The target, from the alanine--tRNA ligase of Pasteurellaceae: MQAGSDLAKSAVKINGVSVILHQLDGIETKSLRVMVDDLKNQLGSGVIVFASILDEKVNLVVGVTNDLTSKIKAGDLVNLMAQQVGGKGGGRPDMAMAGGSQPENVTQALTIAQNWLNEKL

The starting antibody Fv, with its VH and VL chains: VH: EVQLQQSGGELAKPGASVKMSCKSSGYDSTGGFMHWAKQAAGAGLEWIGYILPGAGFTAYNAAFKGKATLAADKSSSTAYMAAAALTSEDSAVYYCAREARYYLDYWGQGTTLTVSS VL: DVLMTQAPLTLPVSLGDQASISCRSSQALSYYNIYDFLEWYLQKPGQSPALLIYKVSNRFSGVPDRFSGSGSGTDFTLKISRVEAEDLGVYYCFQDLHSPATFGGGTKLEIK

Folding the sequences together gives this model.
């Protein structure tokens, strides 16, 4: 429980919407997806953005709770981030993923994600 | 209902290449991974890799790197697996399987590849 | 790679018997010690594999309640309370929590 509970407490508000946005290195893509789903359930309403560097590759996962998918799509955000790290993404409106080859740009990708959420939320 | 229809069986000579297909219907394929697995005659299942259609995001079992190449055409809802430099060790049934979340809920019927000696 | 070891390799039964199949992984299949991610698939003769159980113990839609999964960490079990003819085939455990995804070697359930 500790990792999921600690991350949920780290949520911030962007225009009234709960957002969790973190770099969590060394985590495989399936574990990131599971973590995002768990946090969506804990928040009830919000957006989750994770980036992980593993074996010099970037894994990006974006989660959006169902009540928000008419306003923003996870795929739109993950593709914006993927452009920064030399990759592409895809998925559903509530969960999308991307890989990337340029881990040096992960901080920039996270910054762009936060700015985008400030604009769209 | 979700269906995965794989291309017909292939007979190939050593050293050749083949490309097999897996067409999906009955669901939105843009949101899920397509996995591929090999089953040689009398053997168990061996995971080859997956692709997220449209994104080109792939992962491969190291045993199949350089052997198998995964691709997808989002507009036709079709995933592809190509195998190169064929040997008799590549003779097997190849399956595609969909992952919508965390499990492989639908499987294709399999494509039999026979590489002649 | 995560090695998935199944036992037994062949399980002869009479119809109506209980059957138990084990799967042992070389690494824990745990997400932060909260959830374990292990799937079971059945491949009936002449057919493609079909999902039975996901996340250790959850039956997939349409799977009879005579199938049950249990276990945690590295040790997992599939039980069939009363084997029917339609249950015969090869059972595979599977993980894709750790890359690359890996299958167990299979357990063939067959009539004595």
């Amino acid at each position: 429980m500790q990792a999921g509970s600690d991350l949920a407490k780290s949520a911030v508000k962007i225009n009234g919407v709960s957002v969790i946005l973190h770099q969590l290195d060394g985590i495989e893509t399936k574990s990131l997806r599971v973590m995002v789903d768990d946090l969506k359930n804990q928040l009830g309403s919000g957006v989750i953005v994770f980036a992980s560097i593993l074996d010099e590759k970037v894994n990006l996962v974006v989660g959006v709770t169902n009540d928000l998918t008419s306003k923003i799509k996870a795929g739109d955000l993950v593709n914006l981030m993927a452009q920064q790290v030399g990759g592409k993404g895809g998925g559903r409106p509530d969960m999308a993923m991307a890989g990337g080859s340029q881990p040096e740009n992960v901080t920039q990708a996270l910054t762009i994600a936060q700015n985008w959420l400030n604009e769209k939320l | 209902e979700v269906q995965l229809q794989q291309s017909g069986g292939e007979l190939a000579k050593p050293g050749a290449s083949v490309k097999m297909s897996c067409k999906s219907s009955g669901y939105d394929s843009t949101g899920g991974f397509m996995h591929w697995a090999k089953q040689a005659a009398g053997a168990g299942l061996e995971w080859i890799g997956y692709i997220l259609p449209g994104a080109g995001f792939t992962a491969y079992n190291a045993a199949f790197k350089g052997k198998a190449t995964l691709a997808a055409d989002k507009s036709s809802s079709t995933a592809y697996m190509a195998a190169a430099a064929l040997t008799s060790e590549d003779s097997a049934v190849y399956y595609c399987a969909r992952e919508a979340r965390y499990y492989l809920d639908y499987w294709g019927q399999g494509t039999t590849l026979t590489v002649s000696s | 790679d995560v090695l998935m070891t199944q036992a037994p390799l062949t399980l002869p039964v009479s119809l109506g018997d209980q059957a138990s199949i084990s799967c042992r992984s070389s690494q824990a299949l745990s997400y932060y010690n909260i959830y374990d991610f292990l799937e079971w698939y059945l491949q009936k003769p002449g057919q493609s594999p079909a999902l039975l159980i996901y996340k250790v113990s959850n039956r997939f839609s349409g799977v009879p309640d005579r199938f049950s999964g249990s276990g945690s960490g590295t040790d997992f079990t599939l039980k069939i309370s009363r084997v029917e003819a339609e249950d015969l085939g090869v059972y595979y455990c599977f993980q894709d929590l750790h890359s690359p995804a890996t299958f167990g070697g299979g357990t063939k359930l067959e009539i004595k």

Numbering runs sequentially along each chain. Binder residues are marked VH or VL, and all others belong to the target. The structures and binding outcomes here are computational estimates, and none has been measured.

The site combines a helix bearing Thr29, Lys30, Arg33, Val34, Met35 and Asp37 with a neighbouring surface of strands and loops that includes Gly89, Gly90, Arg92 and Met97 to Gly99. In the starting design, CDR-H3 and CDR-L1 face the helix, while CDR-H2 lies mainly against the strands and loops. VH Glu99 forms a salt bridge with Arg33, and VL Asp96 forms one with Lys30.

## Mutant 1: VH G56D

Is there any binding benefit from VH G56D?

Result: Yes, a large predicted benefit over the starting design. VH Gly56, in CDR-H2, has no lasting contact with the target. The aspartate rests against Lys88 and hydrogen bonds to its backbone, while its own main chain bonds to those of Lys88 and Gly99. Next door, VH Phe57 gains contact with Met97. Aspartate is a good hydrogen-bond acceptor and less flexible than glycine, so it probably helps fix the loop against this exposed backbone. The mutant becomes the running best.

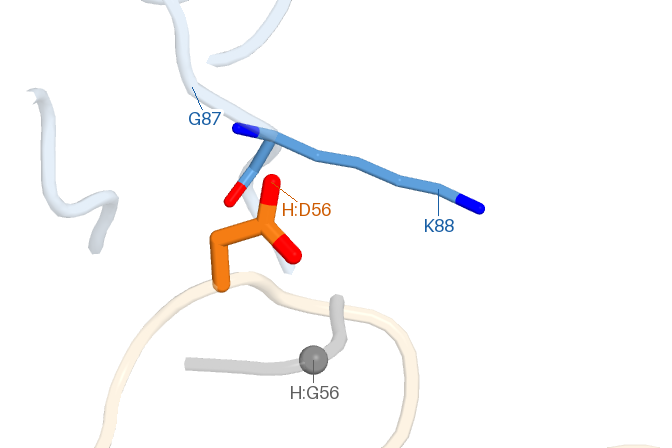
VH G56D beside target Gly87 and Lys88, with the old side chain in gray, the new one in orange and target residues in blue. Only one of the repeated predictions is pictured each time, with dashes for its possible hydrogen bonds; the text counts only contacts that most of the models share.

## Mutant 2: VH Y102N

In which direction does affinity for the target move with VH Y102N?

Result: Sharply downward from the running best, by prediction. VH Tyr102, in CDR-H3, lies across Lys30, Arg33, Val34 and Asp37, hydrogen bonding to Asp37 and the backbone of Arg33. Asparagine still finds hydrogen bonds to this helix, but packs only against Lys30. Polar contacts apparently cannot replace the broad surface of the ring. The tyrosine stays.

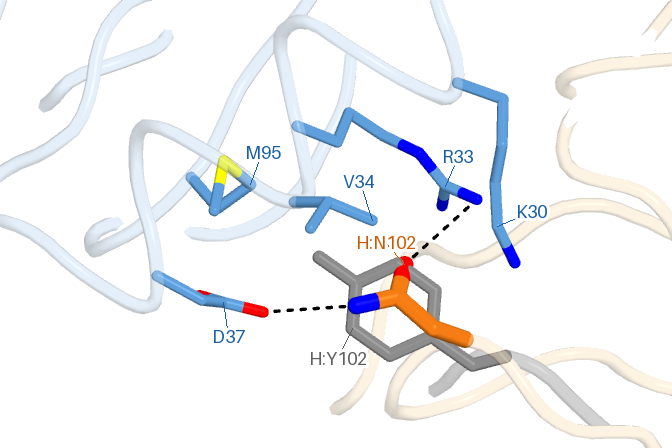
VH Y102N with target Lys30, Arg33, Val34 and Asp37.

## Mutant 3: VH F57L

How would you characterise the binding outcome of VH F57L?

Result: Greatly impaired binding is predicted. VH Phe57, in CDR-H2, covers Thr29, Asn59, Met97, Ala98 and Gly99. Leucine no longer reaches Asn59 or Met97, the binder shifts on the target, and VH Leu52 parts from Gly90. Leucine is also hydrophobic, so the likely problem is shape: a flat ring suits this shallow surface better than a smaller, branched side chain. The mutation is dropped.

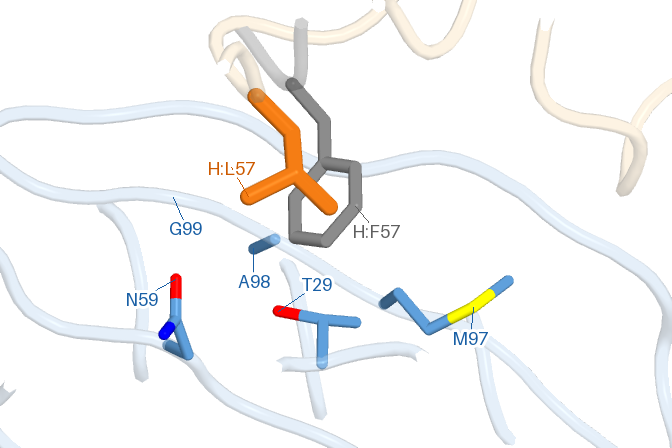
VH F57L with target Thr29, Asn59, Met97, Ala98 and Gly99.

## Mutant 4: VH Y50L

Is it true that VH Y50L would impair recognition of the target?

Result: True, predicted recognition is severely impaired. VH Tyr50 only grazes Thr29, and leucine makes no persistent contact. So small a direct loss hardly explains the outcome. However, VH Leu52 also loses Gly90, and VH Asp56 loses its backbone bond to Gly99, suggesting that the tyrosine supports the rest of CDR-H2. The running best is unchanged.

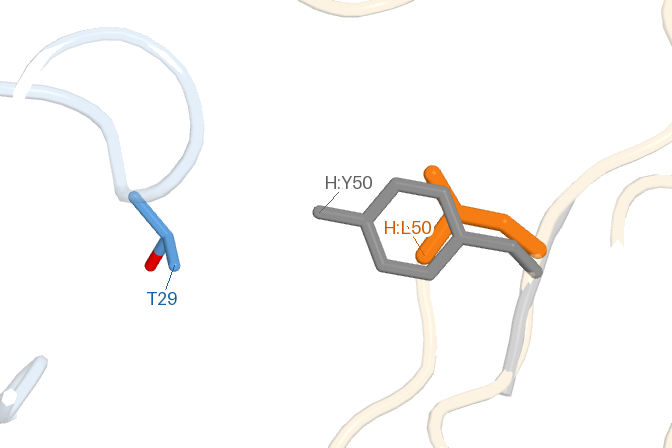
VH Y50L near target Thr29.

## Mutant 5: VH A55S

Does VH A55S bring any binding benefit?

Result: Essentially no benefit and no harm are predicted. VH Ala55, in CDR-H2, sits against Gly89, and serine does the same without its hydroxyl finding a partner. The bond between VH Asp56 and Gly99 disappears at no evident cost. Either small side chain seems to fit, and alanine is retained.

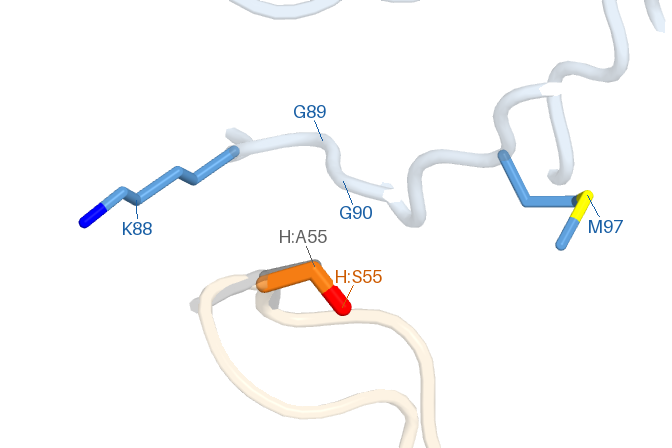
VH A55S with target Lys88, Gly89, Gly90 and Met97.

## Mutant 6: VH Y102V

Which way does affinity move with VH Y102V?

Result: Predicted affinity moves steeply downward. Valine still touches Arg33 and Val34, and its backbone bonds to Lys30, but it lacks the hydrogen bonds that VH Tyr102 makes to Arg33 and Asp37. Farther off, VH Asp56 loses its main-chain pairing with Lys88 and Gly99. Taken with the asparagine mutant, this suggests that the helix needs the combination of reach, packing and hydrogen bonding that tyrosine offers. Valine is not adopted.

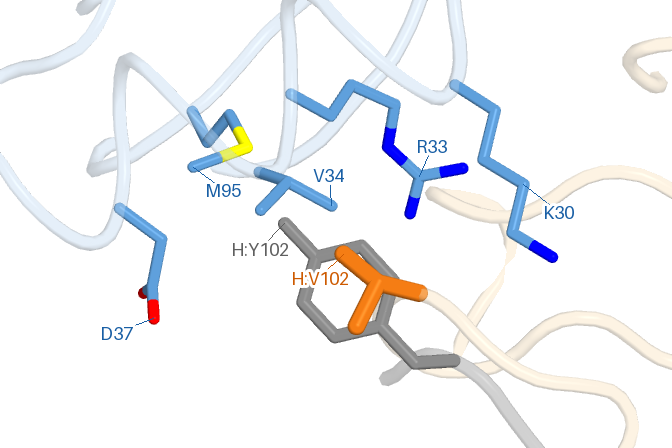
VH Y102V with target Lys30, Arg33, Val34 and Asp37.

## Mutant 7: VL I34K

What is the binding outcome of VL I34K?

Result: Improved binding, according to the prediction. VL Ile34, in CDR-L1, makes no stable contact, whereas the long, positively charged lysine reaches Asp38 on the helix and forms a salt bridge. Elsewhere, VH Tyr50 gains a hydrogen bond to Thr29 and VH Arg101 settles against Arg92. Matching a charge at the edge of the site is a plausible source of the gain. This mutant, carrying VH G56D and VL I34K, becomes the running best.

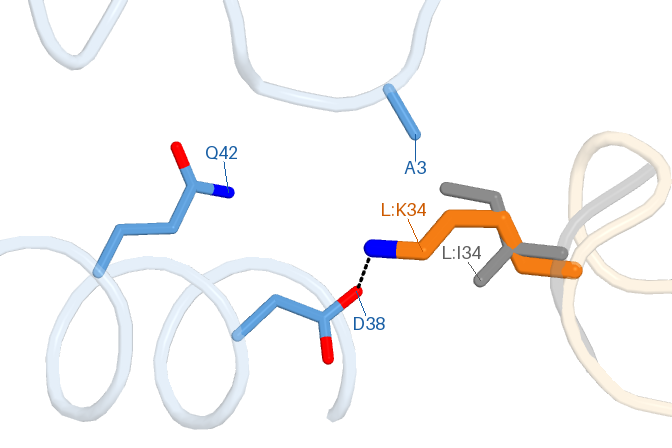
VL I34K with target Ala3, Asp38 and Gln42.

## Mutant 8: VH G32Y

Would it be true to say that VH G32Y impairs recognition?

Result: Not true; predicted recognition stays about level with the new running best. VH Gly32, in CDR-H1, does not engage the target. Tyrosine adds a hydrogen bond to Arg92, but VH Ala100 and VH Arg101 lose their contacts with that same arginine, and the VH Tyr50 bond to Thr29 goes too. The gain and losses may simply cancel. Glycine is kept.

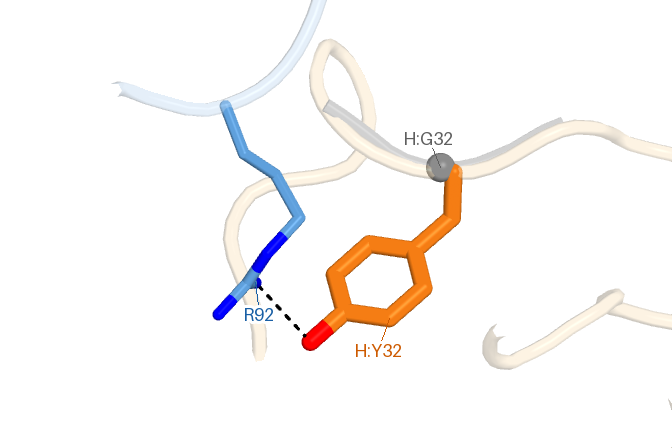
VH G32Y beside target Arg92.

## Mutant 9: VL F37L

Is any binding benefit expected from VL F37L?

Result: None. It is a major predicted liability. VL Phe37, in CDR-L1, lies against Lys30 and Val34, and leucine holds on to Val34 alone. An aromatic face is well suited to covering the long aliphatic stem of a lysine, and losing that cover probably matters. CDR-H3 makes new polar contacts, including a salt bridge from VH Arg101 to Asp37, but they do not compensate. The phenylalanine remains.

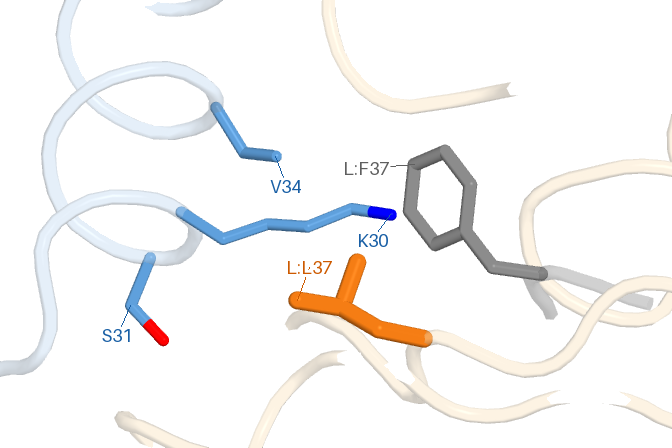
VL F37L with target Lys30, Ser31 and Val34.

## Mutant 10: VH F57Y

Where does affinity for the target go with VH F57Y?

Result: Nowhere much; the predicted affinity stays put. Tyrosine covers Thr29, Asn59, Met97 and Ala98 just as VH Phe57 does, and its hydroxyl adds no hydrogen bond. Set beside the leucine mutant, this points to the aromatic ring as the feature that counts. The running best keeps phenylalanine.

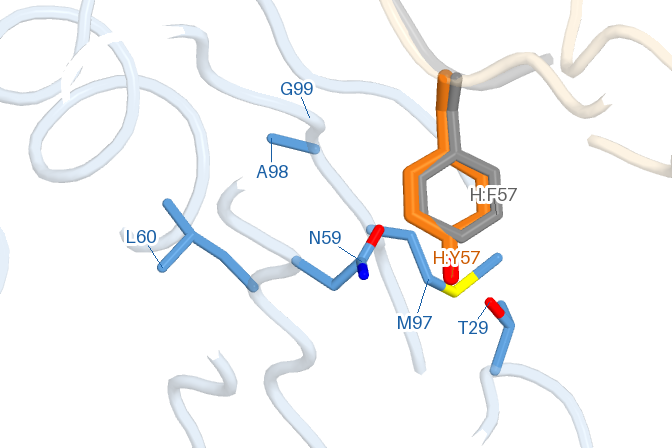
VH F57Y with target Thr29, Asn59, Met97 and Ala98.

## Mutant 11: VL D36T

How does binding fare with VL D36T?

Result: Binding is predicted to be impaired. Neither aspartate nor threonine at this CDR-L1 position makes steady contact with the target, so direct interactions offer no explanation. Packing is lost between VL Tyr32 and Met35, VL Asp96 and Lys30, and VH Leu52 and Gly90. The aspartate may help hold its loop in shape, and it stays.

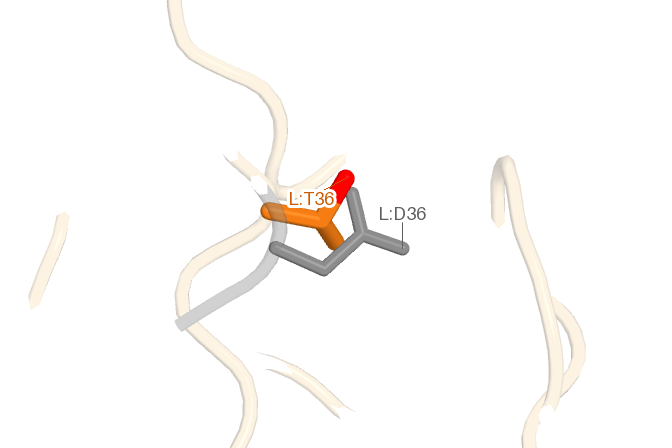
VL D36T, with no target residue close enough to be drawn.

## Mutant 12: VL Y31V

True or not: would VL Y31V impair recognition of the target?

Result: Not true; recognition is predicted to hold roughly steady. VL Tyr31, in CDR-L1, touches Ser31, Val34 and Met35, and valine gives up only Met35, so a smaller hydrophobic group seems sufficient. The salt bridge from VL Lys34 to Asp38 is lost while one from VL Glu39 to Lys30 appears, a caution against treating any single charge pair as indispensable. The mutation is not carried forward.

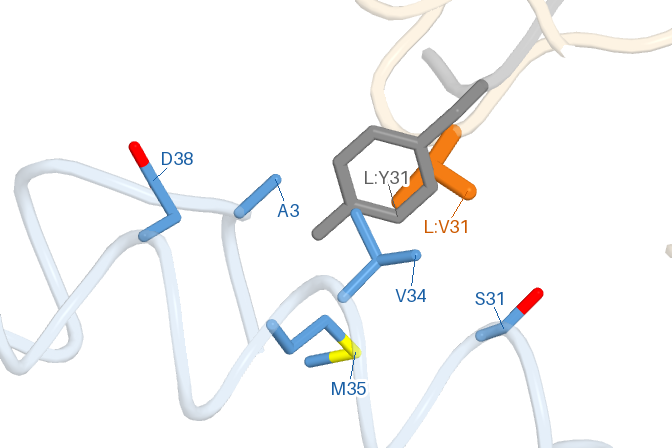
VL Y31V with target Ser31, Val34 and Met35.

## Mutant 13: VH Y50G

Does binding benefit at all from VH Y50G?

Result: No, it is predicted to be a serious liability. VH Tyr50 hydrogen bonds to Thr29 in the running best, and glycine makes no contact. Yet mutants 8, 10 and 12 lose that bond without apparent harm. Here VH Arg101, VH Tyr102 and VL Leu97 also shed contacts. As with leucine at this position, the likelier cause is the loss of a ring that braces the surrounding loops. Tyrosine is retained.

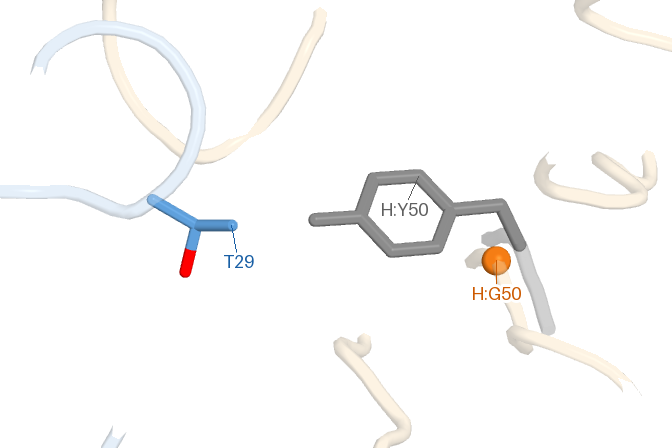
VH Y50G near target Thr29.

## Mutant 14: VH Y102D

In which direction does VH Y102D move affinity?

Result: Far downward, in the prediction. Aspartate forms a salt bridge with Lys30 but gives up the packing and hydrogen bonds of VH Tyr102 along the helix. It also puts a negative charge close to Asp37. Repulsion may add to the damage, but the missing ring is what this mutant shares with the asparagine and valine versions. The running best stands.

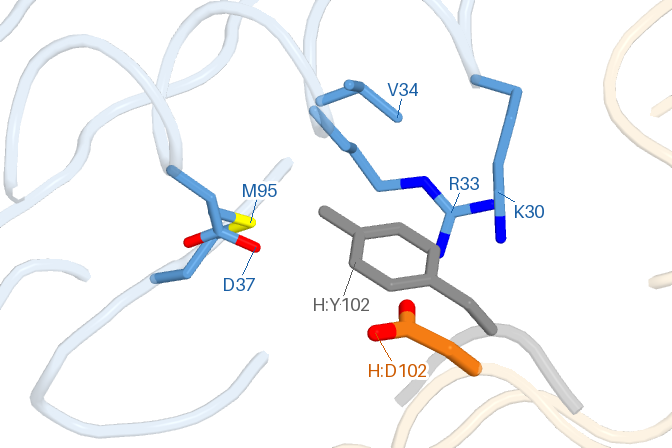
VH Y102D with target Lys30, Arg33, Val34 and Asp37.

## What the target favors

The best design overall is mutant 7, which combines VH G56D with VL I34K and is predicted, with a confidently modelled interface, to bind far better than the start.

Its sequence: VH: EVQLQQSGGELAKPGASVKMSCKSSGYDSTGGFMHWAKQAAGAGLEWIGYILPGADFTAYNAAFKGKATLAADKSSSTAYMAAAALTSEDSAVYYCAREARYYLDYWGQGTTLTVSS VL: DVLMTQAPLTLPVSLGDQASISCRSSQALSYYNKYDFLEWYLQKPGQSPALLIYKVSNRFSGVPDRFSGSGSGTDFTLKISRVEAEDLGVYYCFQDLHSPATFGGGTKLEIK

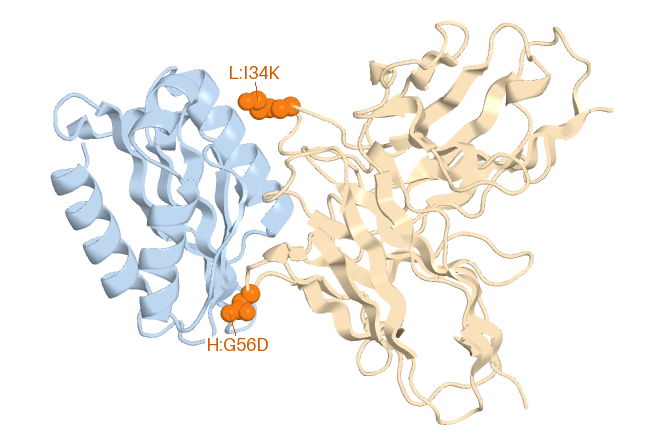
The whole final complex, with the target in pale blue, the binder in pale orange and the side chains that differ from the start as orange spheres.

The predictions favor an aromatic core: tyrosine at VH 102 across the helix from Lys30 to Asp37, phenylalanine at VL 37 over Lys30 and Val34, phenylalanine or tyrosine at VH 57 against Thr29 and Met97, and tyrosine at VH 50 as a probable brace. Around that core they favor polar residues that reach unused partners, namely aspartate at VH 56 for the Lys88 backbone and lysine at VL 34 for Asp38. The salt bridges from VH Glu99 to Arg33 and VL Asp96 to Lys30 are present in the final design, though neither position is mutated here.

There is some freedom at VH 55, VH 32 and VL 31, which accept serine, tyrosine and valine respectively. The predictions argue against shrinking the core rings, even in exchange for a hydrogen bond or salt bridge, and against assuming that a residue such as VL Asp36 is free to change because it does not touch the target.